# Design review: a minibinder against the Mlh1 C-terminal domain

## The starting design

The target was an Mlh1 C-terminal domain-containing DNA mismatch repair protein from Strongyloidea, and the binder was a helical miniprotein of 77 residues. All structures and binding effects here were computed, not measured, and may be mistaken.

Target sequence: MAFEASAECQNRELFRSLTFVGCVSPSTMLLQFGTGLYIIQLRNVLKELFYQTLIFSFGNFGSFKLAESGANLLELLQLAGLESENESGLLWDANGIVWQKAEGFRFPVAALELLESQAAMLNDYFSLQIARPDGAEQGADGLRHLALVTLPSIIDGYTPQMEGLPALALSLVNDVDWEEEEACFDSVCRALAEFFVIKEEFCDGDRLSGLEEGGAPWLAVIRDLLVPRVKSHLVPPDSLRDGTSRLADLHDLYKVFERC

Starting binder: GLQYEIDGVNAILDETIERFRPLKAKAMRRLAAGEDEDQVYADQDRDNEILFAAFLREAVAFVPEADKEDYAEARNQ

This is the structural model for those sequences.
Amino acid sequence: MAFEASAECQNRELFRSLTFVGCVSPSTMLLQFGTGLYIIQLRNVLKELFYQTLIFSFGNFGSFKLAESGANLLELLQLAGLESENESGLLWDANGIVWQKAEGFRFPVAALELLESQAAMLNDYFSLQIARPDGAEQGADGLRHLALVTLPSIIDGYTPQMEGLPALALSLVNDVDWEEEEACFDSVCRALAEFFVIKEEFCDGDRLSGLEEGGAPWLAVIRDLLVPRVKSHLVPPDSLRDGTSRLADLHDLYKVFERC
Amino acid sequence: GLQYEIDGVNAILDETIERFRPLKAKAMRRLAAGEDEDQVYADQDRDNEILFAAFLREAVAFVPEADKEDYAEARNQ
């Protein structure tokens, strides 16, 4: 009892009261809390922040409009398939869509039909608009034009990395439980949360650029936009403790700094 | 955890403390010599601020270098 309550208090206190020190990379941050210097793995912290933001704002999202014509879903699924070749036993087809060896979708038409069939729900609840362009053909031929038109706007001033759109499209097809309402909403929130996480592979520049004056754009987003929101909004689950490690006790340094 | 990073950051911390010791000794000598306390304390605060910022900067810079070396050498551990 006492140990669990103390650990929960420290976890909440750490995320509420942390002082930003610097980012080693877009996925790794140093912070001060109490007399300690800590290293924290940002990926799971940000995923949880975005997941909670999606849950708490459910049905009340603004929208972020993609380019004027939207992002073509067939092209996104093809990009996702092209990046998955060789190592998982997956099969390729002439359209470049990733096939599960024993299960799953075998043709992009079925995937596009699924996404279109769910478009009303995704738009109504998540501001995730999927539509054919005006004047597009009906039937299967028109499916090749199906586009992602909007994404939910969940944090003011935050624009997610568009390089993640192929993975999001594939996750909506493969990872969402479309058969059960509560599980569907949860799995859509998790797919979107993963899409919103800043990914190092999509960041330009040196991982050390955050140490220099001026810094990389991703550093400013983490330091000035996301970390403040973590401090004010995140209810940290116990599992985030596993990604947090203490590097140093600064007590002796503080003692030396005392005035004579 | 990341023991190599912990050990390296603590070595940087120890070096920072050692760089401070002569500055504190100098402040003590200035006070003993009757120098203005407000000026000595202001200089001490400035020195502390500079050393602390340097420590934090060196700690952040060390972690990326340690990660690279860890991956290359720690494979057999």

The binder met the target with two helices. Helix 1 followed the target's C-terminal stretch from L247 to C260, setting binder L13, I17 and F20 against a hydrophobic surface formed by target L250, L253, V256 and F257. Helix 2 ran back from target R259, placed binder F52 and F55 on that same surface, and continued across the target's strands at V21, V24 and L30.

Each variant was made from, and compared with, the best design at the time, called the incumbent.

## The target's C-terminal tail

D45S, in binder helix 2, greatly reduced predicted binding. The aspartate had formed a salt bridge with target R259, which a neutral serine could not replace. The variant could not be placed reliably on the target, however, so the lost bridge was only a possible contributor. The starting design remained the incumbent.

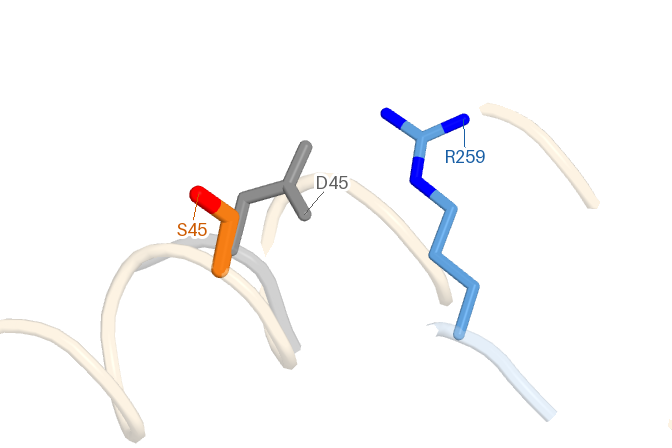
D45S is laid onto the earlier design's pose beside target R259, with the old side chain gray, the new one orange and the target residue blue. Throughout, dashed lines are the polar contacts of just the one model drawn; the text goes by what most predictions agree on, which may be fewer bonds.

F20D, in helix 1, had a strongly negative predicted effect and was dropped. The phenylalanine ring had rested on target V256 and F257, whereas the aspartate variant gave no dependable binding arrangement. A short, charged side chain probably suited this patch poorly, since it offered little nonpolar surface and would be costly to pull out of water.

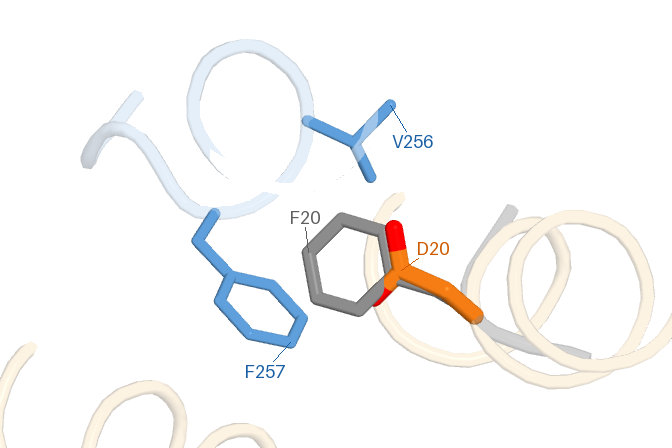
F20D is laid onto the earlier design's pose beside target V256 and F257.

## Along helix 2

With P64T, the modelled interaction became much stronger, and this variant became the incumbent. The proline had touched target V24. The threonine lay against target L211 instead, while binder D67 picked up a contact with V24. Proline lacks the backbone NH needed for regular helical hydrogen bonding, so removing it may have let this part of helix 2 settle more favorably.

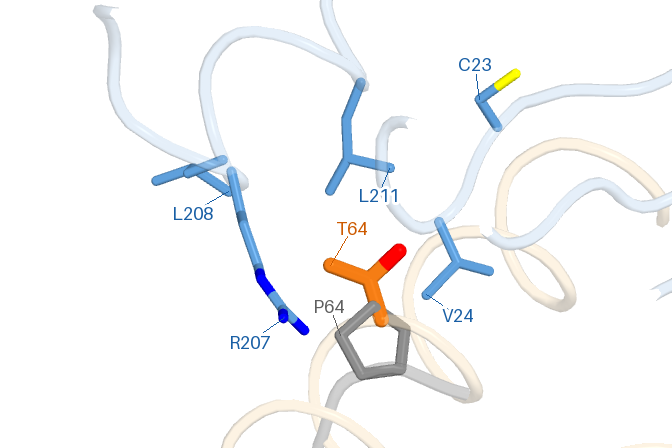
P64T is shown with target C23, V24, R207, L208 and L211.

R21M with D45H left predicted binding essentially unchanged, and neither was kept. Binder position 21 only grazed target V256 with either side chain. H45 gave up the salt bridge to target R259 and found no lasting partner. Binder L2 also left target S245, and binder K24 lost a hydrogen bond to the backbone of target V256, all without a net penalty.

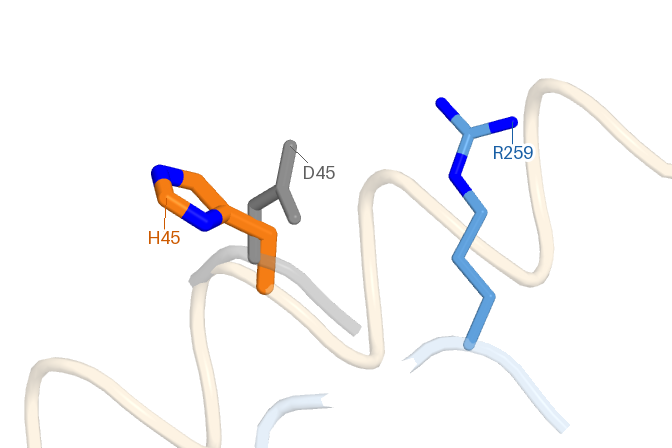
D45H is shown with target R259.

D45A with A61S was level with the incumbent by the score and was not carried forward. Alanine removed the bridge to target R259, and serine lost a marginal contact with target L211. The bridge therefore appeared dispensable in designs carrying T64. The earlier D45S result may have reflected a more fragile starting interface, although the contacts did not settle this.

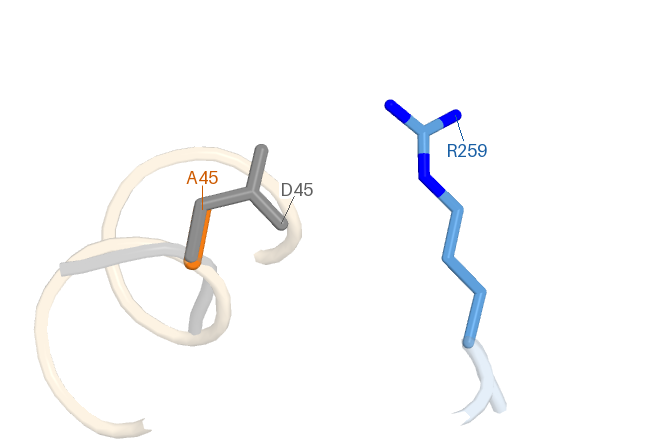
D45A is shown with target R259.

L56V with D67G was expected to hurt binding, so the incumbent stayed. The shorter valine still reached target V21, but glycine lost the contact with target V24. Binder F52 also drew away from target Q32 and L250, and binder L2 from target S245. Both new residues favor helices less than those they replaced, so either could have loosened helix 2.

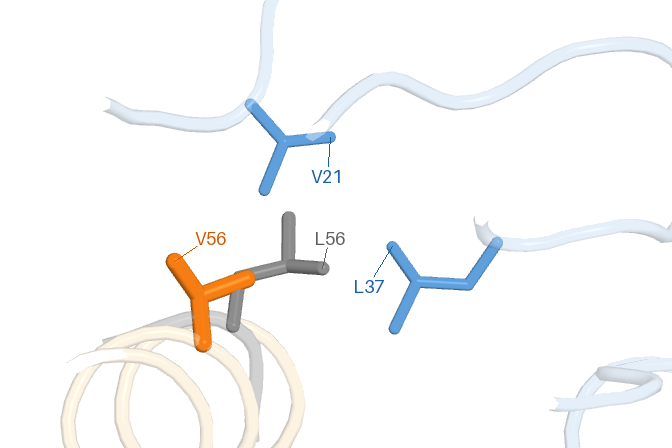
L56V is shown with target V21 and L37.

## The target's last helix and the interface edges

Predicted binding was reduced by L13Y, in helix 1, and the leucine was retained. Tyrosine kept the contacts with target L250 and L253 and added hydrogen bonds to the backbone of target D252 and L253. Farther along, however, binder K24 and N48 lost their hydrogen bonds to the target backbone, and binder F52 lost target Y254. The larger ring may have disturbed the fit of the target's last helix.

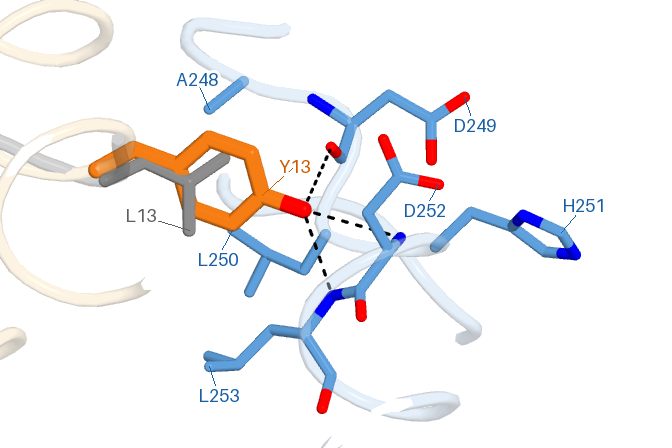
L13Y is shown with the target stretch from A248 to L253.

F20R with Y71K improved predicted binding, and both mutations joined T64 in a new incumbent. R20 preserved the packing against target V256 and F257 and added a hydrogen bond to the V256 backbone. Unlike aspartate, arginine has a long hydrocarbon stem that can cover a nonpolar patch while its tip donates hydrogen bonds.

Late in helix 2, K71 formed a salt bridge with target E200, where the tyrosine had made no persistent contact. Binder I17 also gained target V256, and binder L51 gained target F257. Neither mutation was tested alone, so the credit could not be divided.

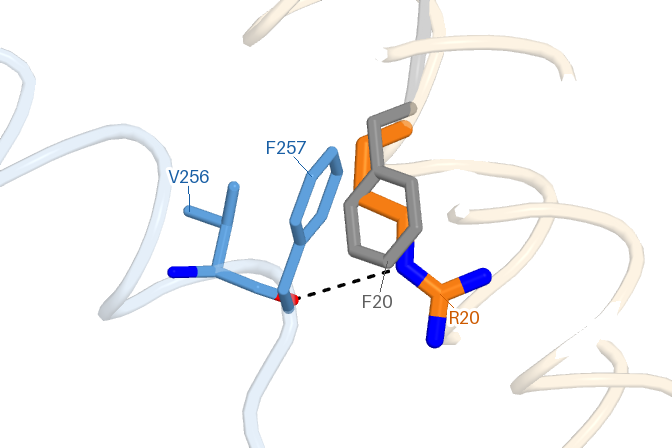
F20R is shown with target V256 and F257.

The predicted effect of M28R with T64I was neutral, and the pair was set aside. R28 lay against target C260 as methionine had. I64 exchanged the threonine's contacts with target S209 and L211 for one with target V24. This suggested that the absence of proline mattered more at position 64 than any particular partner.

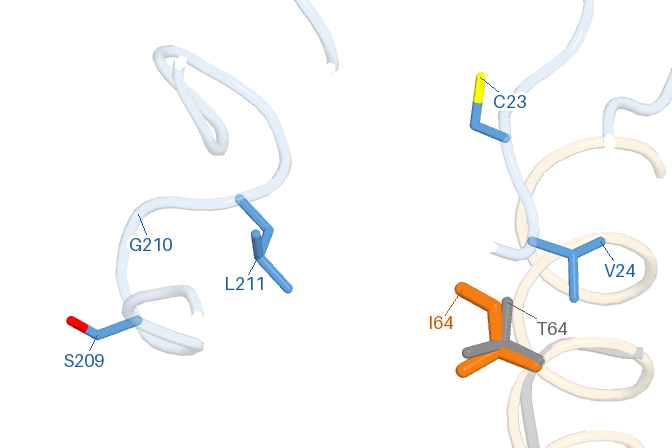
T64I is shown with target C23, V24, S209, G210 and L211.

T16V with K24V, both in helix 1, weakened the modelled interaction and was rejected. Binder position 16 only brushed target L253 before and after. Valine at binder position 24 lost the lysine's hydrogen bond to the backbone of target E258, while binder F55 gained target L253. Losing a long hydrogen-bond donor was the likelier cause, though it was not isolated.

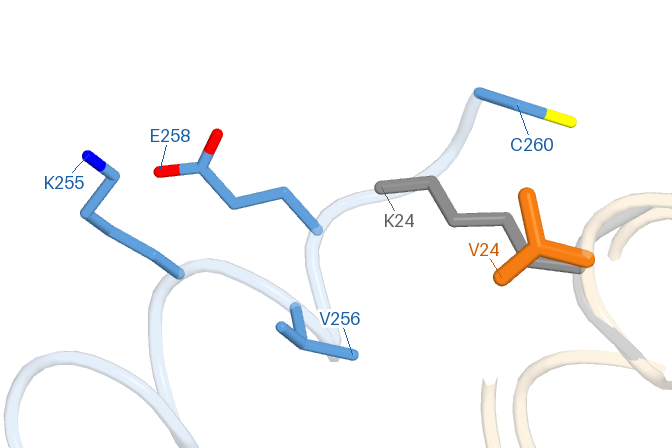
K24V is shown with target K255, V256, E258 and C260.

A27S made no appreciable difference to predicted binding, and the alanine stayed. Both small side chains sat in helix 1 at the limit of contact with target C260, so the added hydroxyl apparently had little to engage. Binder T64 lost its contact with target L211 at no evident cost.

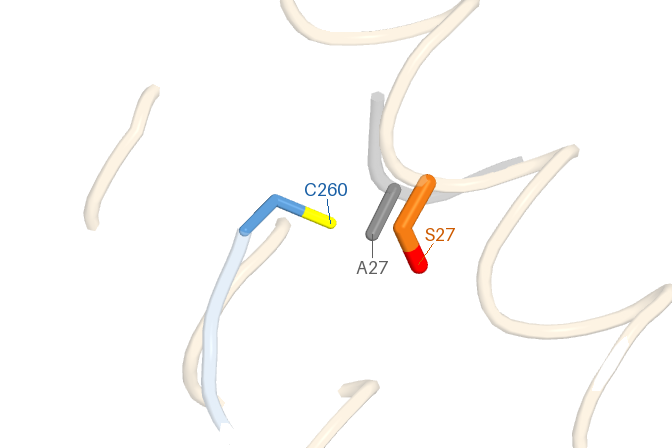
A27S is shown with target C260.

## The hydrophobic center

Predicted binding was about the same with F52L, which was not adopted. The phenylalanine in helix 2 had touched target Q32, L250, L253, Y254 and F257. Leucine kept only F257, while binder L56 took over the contact with target Q32. A smaller hydrophobic residue may have sufficed with its neighbor's help, but the contacts did not fully explain this tolerance.

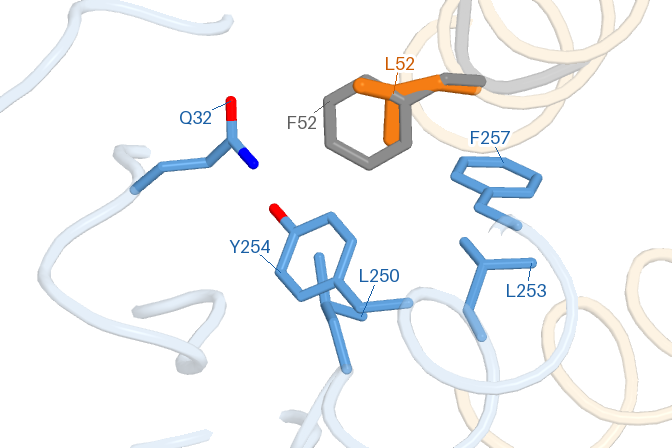
F52L is shown with target Q32, L250, L253, Y254 and F257.

L13Y, now made in the incumbent carrying R20 and K71, was inferior by the score and was dropped again. The tyrosine lay against target L250, D252 and L253 and hydrogen-bonded to the backbone of the latter two, and binder F55 gained target L253. Yet binder R20 lost its hydrogen bond to target V256 and its contact with target F257, and binder K24 released target E258. In both backgrounds, local gains seemed to come at the expense of the hold on the target's tail.

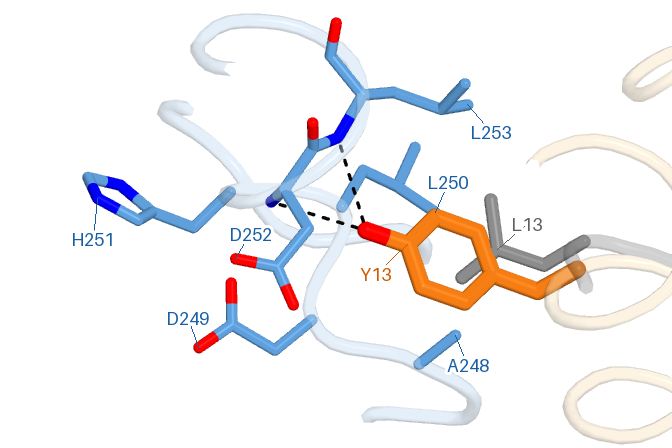
L13Y is shown with target A248 through L253.

## The rim near target C260 and L211

K24R with E65R left the modelled interaction about as strong as before, and the incumbent stood. R24 kept the hydrogen bond to the backbone of target E258 and also touched target C260, consistent with either long basic residue serving here. Binder position 65, in helix 2, had no stable partner with either charge, and binder T64 lost target L211.

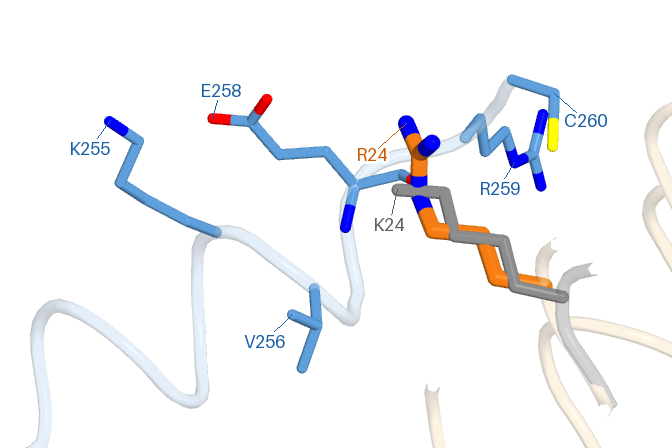
K24R is shown with target K255, V256, E258, R259 and C260.

M28R with Y41E was expected neither to help nor to hurt, and was not kept. R28 again preserved the contact with target C260. E41, early in helix 2, stayed against target R259 and added a salt bridge to it, while binder Q44 gained a hydrogen bond to the backbone of target C260. Competition from water may have offset these polar gains.

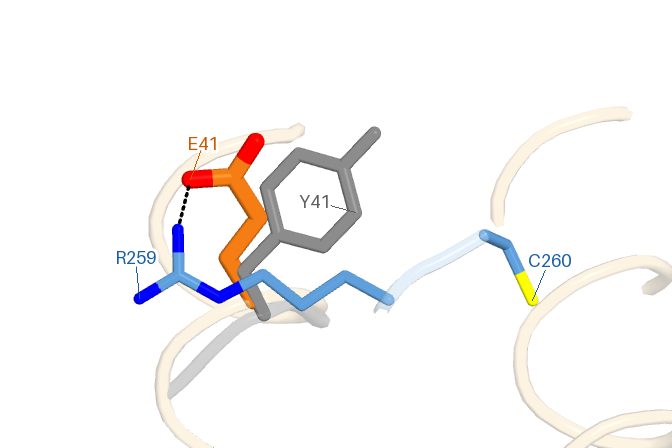
Y41E is shown with target R259 and C260.

E65Y had no clear predicted effect, so the glutamate remained. Neither side chain engaged the target steadily, which suggested that position 65 lay outside the working interface. Binder L2 lost its contact with target S245 without apparent consequence.

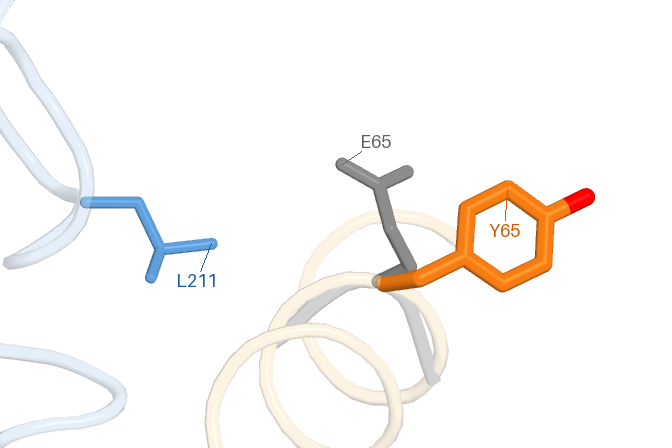
E65Y is shown with target L211.

## The whole interface

The best design overall carried P64T, F20R and Y71K, and its predicted binding was greatly improved over the start, with a confidently modelled interface.

Final binder: GLQYEIDGVNAILDETIERRRPLKAKAMRRLAAGEDEDQVYADQDRDNEILFAAFLREAVAFVTEADKEDKAEARNQ

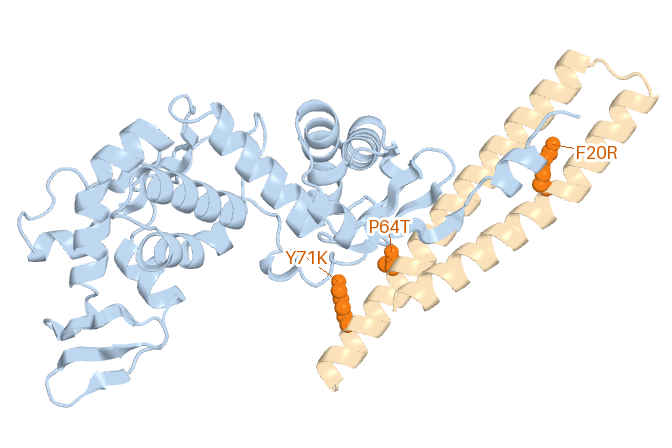
The final complex is shown with the target pale blue, the binder pale orange and the side chains that differ from the start as orange spheres.

The predictions favored a hydrophobic center, with binder L13, I17, L51, F52 and F55 covering the target from L250 to F257, and binder L56, V60 and V63 covering its strands. Leucine was preferred to tyrosine at position 13, while position 52 accepted phenylalanine or leucine. Around this center, binder N10, R20, K24 and N48 hydrogen-bonded to the target backbone. Position 20 appeared to need nonpolar reach, from phenylalanine or arginine, and position 24 a long donor such as lysine or arginine.

In helix 2, replacing proline 64 with threonine gave the clearest predicted gain, and isoleucine appeared to serve as well. K71 opposite target E200 was favored as part of a pair with R20. Binder positions 27, 28, 41 and 65 tolerated the substitutions tried, as did position 45 once T64 was present.

The predictions argued against proline at 64, aspartate at 20, tyrosine at 13 and, in the starting design, serine at 45. They also disfavored the pairs L56V with D67G and T16V with K24V.